User: A tyrosine on one strand of a DUF2187 domain-containing protein from Tetragenococcus halophilus sits amid the site facing this nanobody. What makes a design better against this target?

Target: MIQEKIHVGGLNFDKPKPTVSKKKGIKLGDICRAKSEMFSGWLRCEVVKLYQNAAMVKIIACRNPQDDVVQHELDDVAIVRIRDLTVLKEVS

Starting nanobody: QVQLQESGGGLVQPGGSLRLSCAASGDFASVIGVGWYRQAPGHQRELVAVKFPGGMTEYTESVKGRFTISRDNARKMVYLQMNSLKPEDTAVYYCNADRVIRDGDGFGFYEYWGQGTQVTVSS

Here is the predicted structure of the unmutated complex.
Amino acid sequence: MIQEKIHVGGLNFDKPKPTVSKKKGIKLGDICRAKSEMFSGWLRCEVVKLYQNAAMVKIIACRNPQDDVVQHELDDVAIVRIRDLTVLKEVS
Amino acid sequence: QVQLQESGGGLVQPGGSLRLSCAASGDFASVIGVGWYRQAPGHQRELVAVKFPGGMTEYTESVKGRFTISRDNARKMVYLQMNSLKPEDTAVYYCNADRVIRDGDGFGFYEYWGQGTQVTVSS
């Protein structure tokens, strides 16, 4: 049968086994500032998946407006190093 | 949608080599990350290798220098070349594809998995 949907952050076969949901103080869903060699300025982003030393992030905004074209070309997603992420602290 | 099917597993002696293949069907061009994971009996599934656009790769420490992940977009294939195999590499190996879609107002993250191929390294 064709597999139609797989939920974010989960494996389709088993209900969640402990996946990497937190690494080096970064957890899935965190809003972060990121640096990446593909961009001239920092990114505001959301962590989608954690790998060994990298994370897939959803790009929310680019500090340098010239990077907006790169963000568009990448469909709002980037691969960044976890060590280049800083969790943004917000006033509640 | 993306569907994945692994092949190339088998029984091999320590020090031997195997090449795992993962055939993709569907919209493979939209896949951002491709990877291989493995699971030995009684253990959690672990990352073995991942490859991203721009050539960036990651490997778990125990396989660095022995395993190589590659991706062929024209043939819709992901490979894992495994050299200098050890008994500790015995596991079911799973192909993984991570896809992101912007869908109107939404951002969709999708994981696709194959059914696995057994690798057994034994004398």

Reply: Every structure and binding outcome here is a computational prediction, not a measurement. Numbering is sequential along each chain, not by an antibody scheme. That tyrosine, target Tyr51, lies among hydrophobic strand residues and lysines, flanked by polar loops. Substitutions are always in the nanobody, and each mutant is compared with the parent, the best design so far.

User: What does Phe109 to Trp do in CDR3?

Reply: It ranks worse. Phe109 packs on target Val48, Lys49 and Met56. Tryptophan trades Val48 for Lys5, and binder Phe107 loses target Asp76, suggesting that the larger ring fits less well.

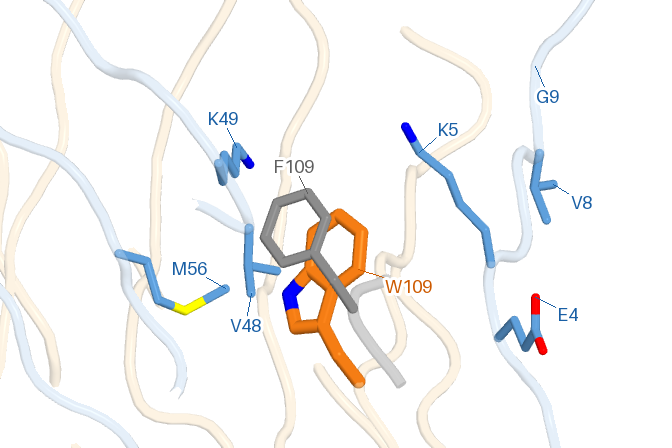
Phe109 to Trp near target Val48, Lys49 and Met56, with the old side chain gray, the new orange and the target blue. Only one of the repeated predictions is pictured each time, with dashes for its possible hydrogen bonds; a bond that most other predictions lack is treated as absent in the text.

User: What about Ile32 to Lys, Phe52 to Trp, Glu58 to Val and Phe109 to Tyr together?

Reply: Computed binding goes down. In CDR1, Lys32 swaps hydrophobic packing for a salt bridge to target Asp75. In CDR2, Trp52 leaves target Tyr51, and Val58 cannot make glutamate's hydrogen bonds to the backbone of target Gln52, Asn53 and Ala54. Tyr109 hydrogen-bonds to target Lys49 but loses Val48. No single cause is isolated.

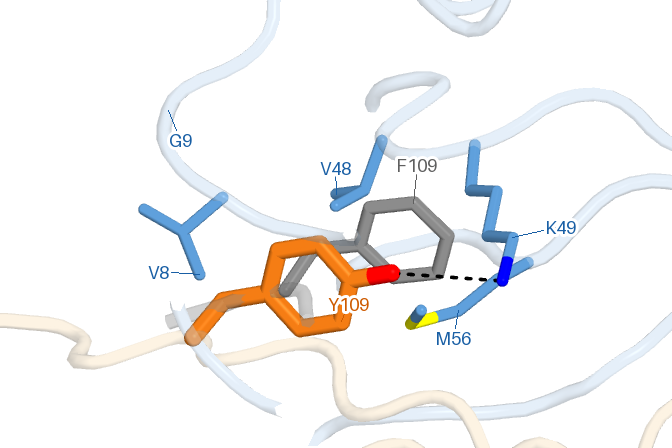
Phe109 to Tyr near target Val48, Lys49 and Met56.

User: And Phe107 to Trp in CDR3?

Reply: This is predicted to be beneficial, and the mutant becomes the parent. Tryptophan keeps phenylalanine's packing on target Lys58 and Asp76, reaches Ile2 and Val48, and hydrogen-bonds to the Asp75 backbone. Its broader ring and NH donor probably suit this partly polar surface.

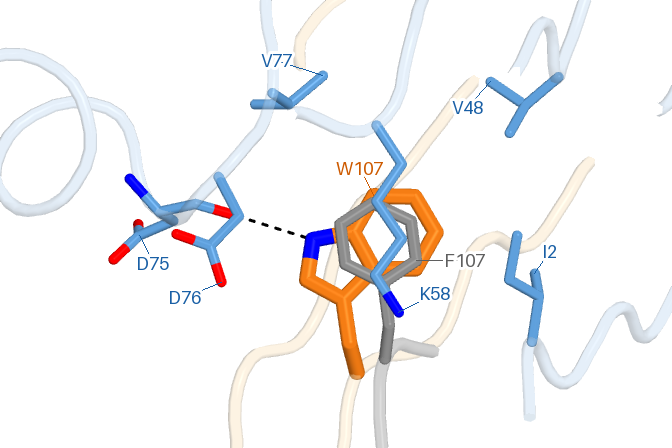
Phe107 to Trp near target Val48, Lys58, Asp75 and Asp76.

User: How do Phe52 to Met, Glu58 to Asn and Tyr110 to Asn fare?

Reply: The mutant ranks far worse, with no reliable binding pose. It gives up a ring against target Tyr51, a carboxylate at the Gln52 loop and a tyrosine bonded to Gln3. Any of these could matter.

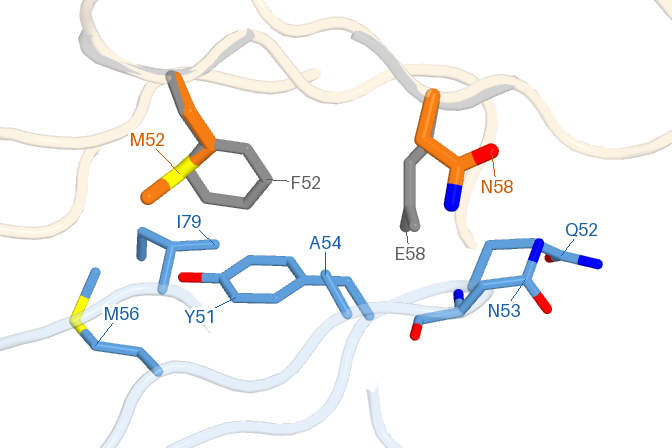
Glu58 to Asn and Phe52 to Met, overlaid on the parent's pose near target Tyr51 and Asn53.

User: What of Glu58 to Asp, Phe109 to Val and Tyr110 to Val?

Reply: Computed binding goes up, and all three carry forward. The shorter Asp58 keeps the three backbone hydrogen bonds and adds one to target Asn53. Val109 retains only target Met56, Val110 loses Gln3, and binder Trp107 gains target Val77 as the pose shifts. A snugger carboxylate may help, but the credit cannot be divided.

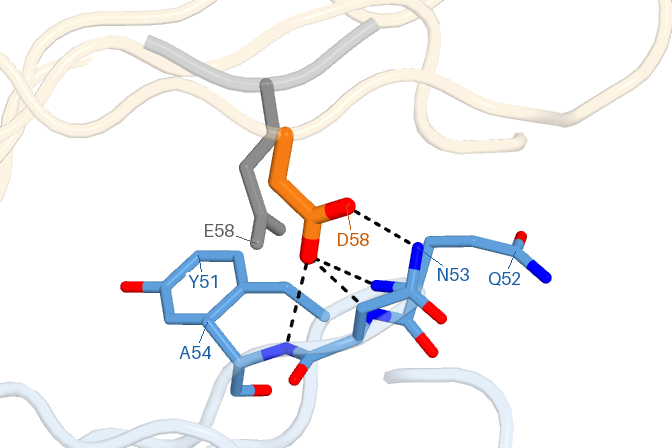
Glu58 to Asp near target Gln52, Asn53 and Ala54.

User: Suppose Ile32 goes to Phe, Phe52 to Tyr, Asp58 to Asn and Asp98 to Asn?

Reply: That is predicted to be strongly deleterious, leaving no dependable pose. Two hydrophobic contact residues grow and two charges vanish, including CDR3 Asp98's partnership with target Lys49. Crowding or lost charge could be responsible.

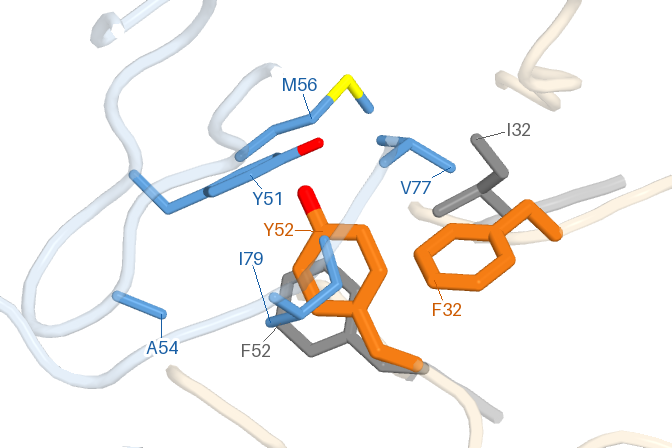
Ile32 to Phe and Phe52 to Tyr, overlaid on the parent's pose near target Tyr51, Val77 and Ile79.

User: And Arg102 to His, Asp103 to Thr and Gly108 to Ala in CDR3?

Reply: They rank worse. Either residue at 102 only grazes target Asp75, position 103 has no stable contact, and Ala108 brushes target Glu4. The cost may be indirect: binder Trp107 loses its hydrogen bond and Val109 its packing, although Asp98 regains a bond to target Tyr51.

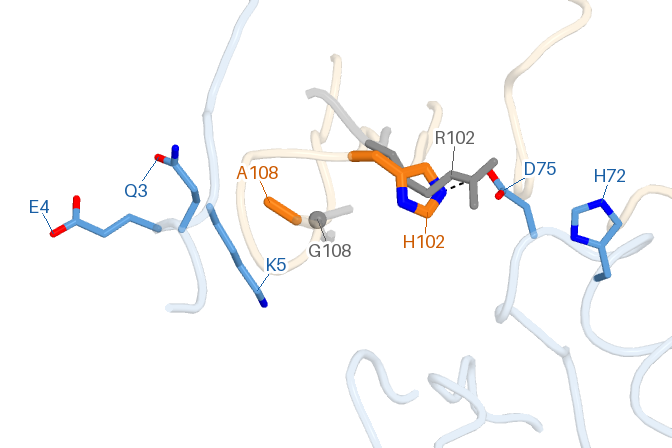
Arg102 to His and Gly108 to Ala near target Glu4 and Asp75.

User: Does Gly106 to Ile matter?

Reply: It is predicted to be neutral, so the parent stays. The pose shifts, but neither residue at this CDR3 position holds a contact with the target.

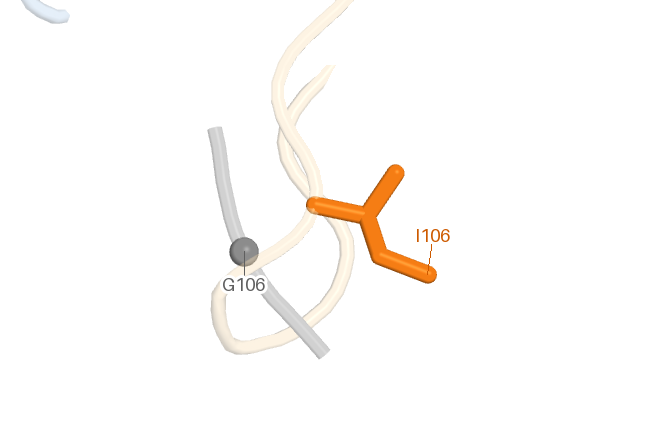
Gly106 to Ile, with no target residue close enough to draw.

User: What about Asp58 to Gly?

Reply: Computed binding goes down. The hydrogen bonds to target Gln52, Asn53 and Ala54 disappear, and the nanobody docks differently, with Gly58 skimming target His7, Val8 and Phe13. The carboxylate appears to anchor the pose by accepting bonds from that loop.

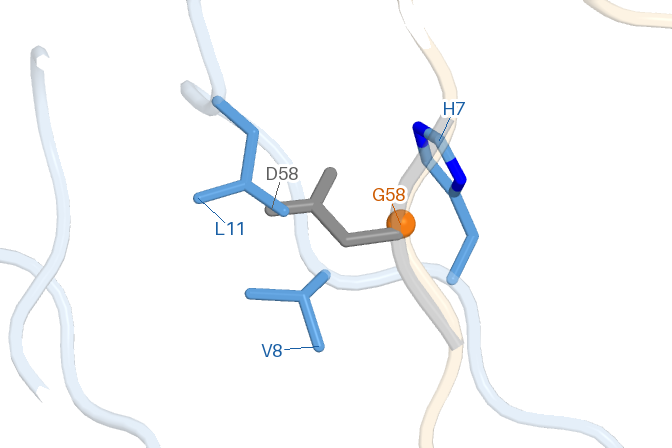
Asp58 to Gly near target His7, Val8 and Leu11, with the parent overlaid on the new pose.

User: And Asp58 to Tyr, Asp98 to Arg and Glu111 to Asp?

Reply: This mutant ranks far worse, and its placement is uncertain. Tyr58 removes the loop-binding carboxylate, Arg98 may repel target Lys49, and Asp111 shortens a CDR3 side chain that pairs with target Lys15 and Lys49.

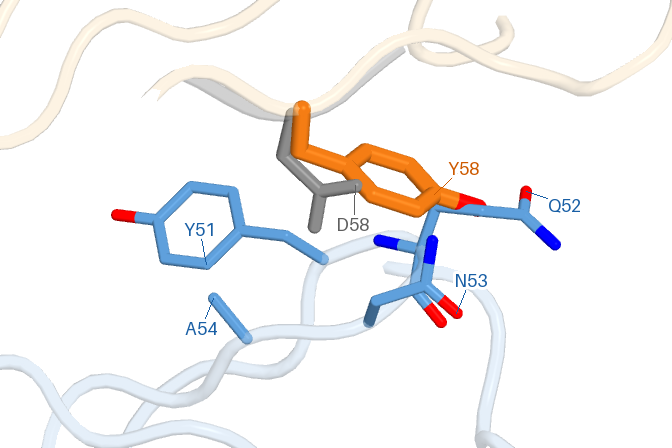
Asp58 to Tyr, overlaid on the parent's pose near target Gln52, Asn53 and Ala54.

User: How about Phe28 to Val and Gly33 to Ala in CDR1, with Pro53 to Lys in CDR2 and Arg102 to His?

Reply: The set is predicted to be beneficial and forms the new parent. Positions 28 and 53 make no lasting contact, Ala33 now grazes target Tyr51, and His102 brushes Asp76 as well as Asp75. Binder Asp98 regains packing on target Lys49 and its bond to Tyr51, while Ile32 loses target Met56. That may contribute, but Asp98 recovers the same contacts in the lower-ranked His102 mutant, so the gain is not fully explained.

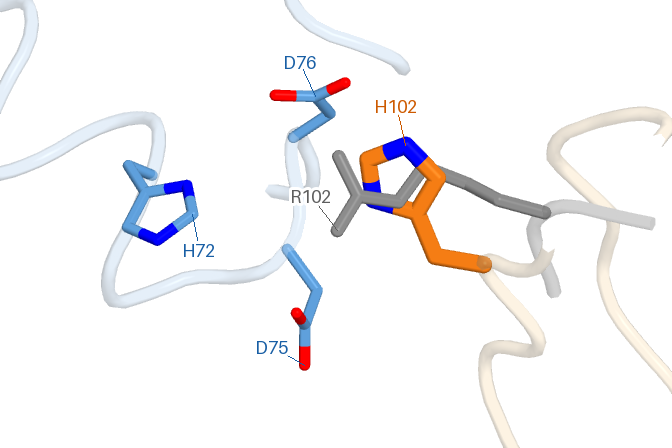
Arg102 to His near target His72, Asp75 and Asp76.

User: What happens with Asp58 to Asn, Asn96 to Tyr, Asp98 to Gln and His102 to Lys?

Reply: Computed binding drops sharply, and no credible pose emerges. Asn96 and His102 touch the target only lightly in the parent, so neutralizing the two well-connected aspartates is the likelier cause, though it is not isolated.

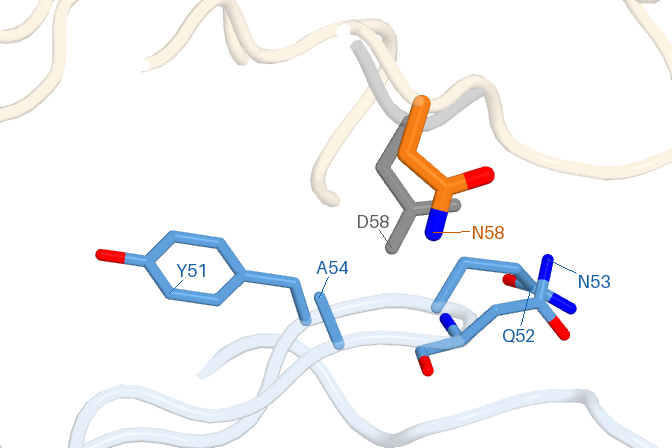
Asp58 to Asn, overlaid on the parent's pose near target Gln52, Asn53 and Ala54.

User: And Ile32 to Gly, Phe52 to Leu and Asn96 to Ser?

Reply: They rank far worse. Gly32 gives up target Val77 and Ile79, Leu52 loses Ala54, and Ser96 no longer grazes Lys49. Binder Trp107 also loses its hydrogen bond. The smaller side chains probably leave the hydrophobic patch underfilled.

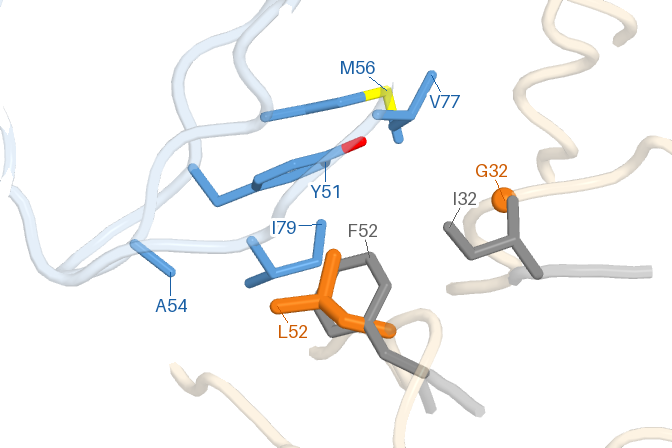
Phe52 to Leu and Ile32 to Gly near target Ala54, Val77 and Ile79.

User: What does Gly108 to Ile do?

Reply: It is predicted to be deleterious. Neither residue makes a steady target contact, yet binder Trp107 loses its bond to target Asp75, and Asp98 its packing on target Met56. Glycine's flexibility may help position the neighboring tryptophan.

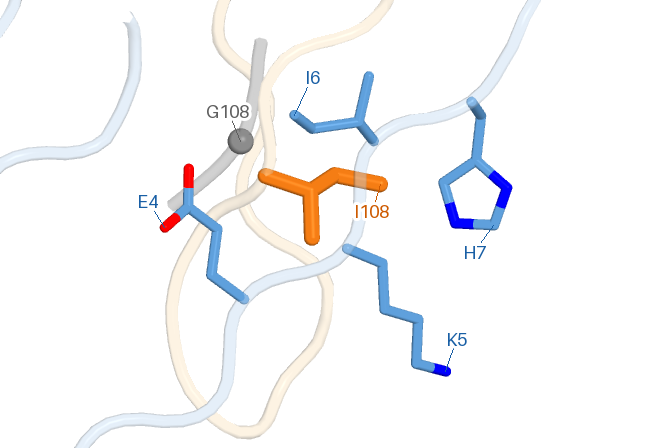
Gly108 to Ile near target Glu4, Lys5, Ile6 and His7.

User: What about Ile101 to Tyr, Asp105 to Gln, Trp107 to Tyr and Val110 to Trp, all in CDR3?

Reply: Computed binding goes down. Tyr107 keeps target Lys58 and Val77 but loses Val48, Asp76 and the Asp75 bond. Trp110 gains target Lys5 and His7, while positions 101 and 105 stay unengaged. The smaller ring at 107 is a plausible cause.

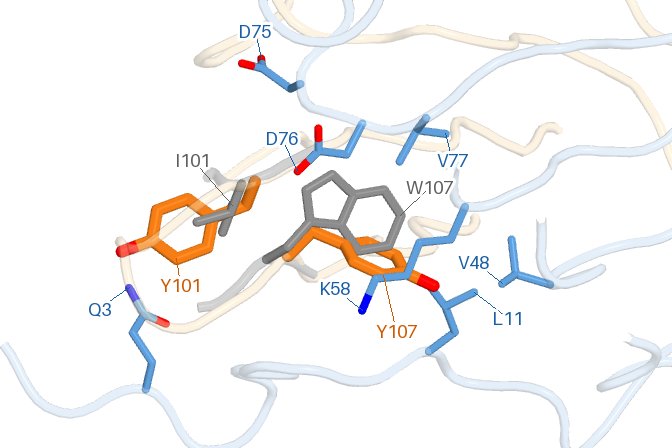
Trp107 to Tyr and Ile101 to Tyr near target Val48, Lys58 and Asp75.

User: And Gly104 to Pro?

Reply: It ranks about the same and is not kept. Neither residue has a stable target contact, and this part of CDR3 seems to tolerate stiffening.

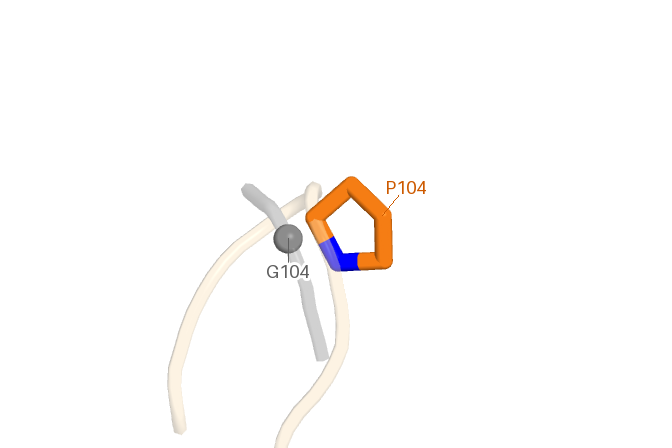
Gly104 to Pro, with the parent overlaid on the new pose and no target residue close enough to draw.

User: How does Phe52 to Ile fare?

Reply: It ranks far worse. Phenylalanine spans target Tyr51, Ala54 and Ile79, whereas isoleucine reaches only Ile79, and binder Met56 loses its own contact with that residue. Hydrophobicity alone seems insufficient without phenylalanine's size and shape.

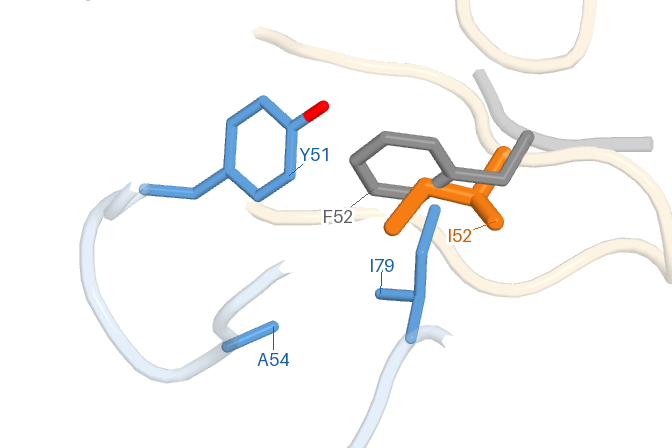
Phe52 to Ile near target Tyr51, Ala54 and Ile79.

User: And Ile32 to Leu, Phe52 to Tyr and Gly108 to Tyr?

Reply: The combination is predicted to be strongly deleterious. Leu32 trades target Ile79 for Met56, Tyr52 keeps phenylalanine's partners, and Tyr108 grazes target Ile2 and Gln3. The shifted pose costs binder Leu47 its contact with target Tyr51, and Asp58 one backbone bond. The individual effects cannot be separated.

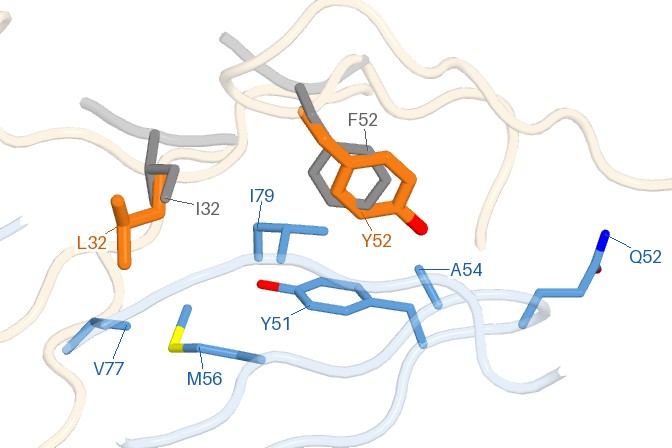
Phe52 to Tyr and Ile32 to Leu near target Tyr51, Met56 and Ile79.

User: Which design is best overall?

Reply: The one with Phe28 to Val, Gly33 to Ala, Pro53 to Lys, Glu58 to Asp, Arg102 to His, Phe107 to Trp, Phe109 to Val and Tyr110 to Val. It ranks far better than the start, with a confidently predicted interface.

Final nanobody: QVQLQESGGGLVQPGGSLRLSCAASGDVASVIAVGWYRQAPGHQRELVAVKFKGGMTDYTESVKGRFTISRDNARKMVYLQMNSLKPEDTAVYYCNADRVIHDGDGWGVVEYWGQGTQVTVSS

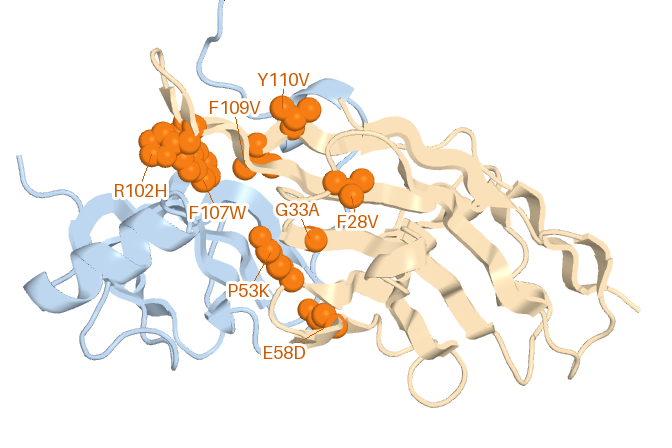
The final complex, target pale blue and nanobody pale orange, with side chains that differ from the start as orange spheres.

User: So what does this target want from a binder?

Reply: The predictions favor hydrophobic cover for its strands. Binder Phe52, framework Leu47 and CDR2 Val50 surround target Tyr51, while binder Ile32, Met56 and Val100 cover target Val77 and Ile79. Tryptophan at binder 107 spans target Val48 to Asp76 and bonds to the Asp75 backbone, with a valine at 109 sufficing against target Met56.

They also favor carboxylates: binder Asp58 for the target's Gln52 to Ala54 backbone, and Asp98 and Glu111 for target Lys49. Binder positions 104 and 106 appear tolerant. The predictions argue against replacing Phe52, removing the acid at 58 or adding bulk at Gly108, and, on evidence from combined substitutions only, against changing Ile32 or Asp98.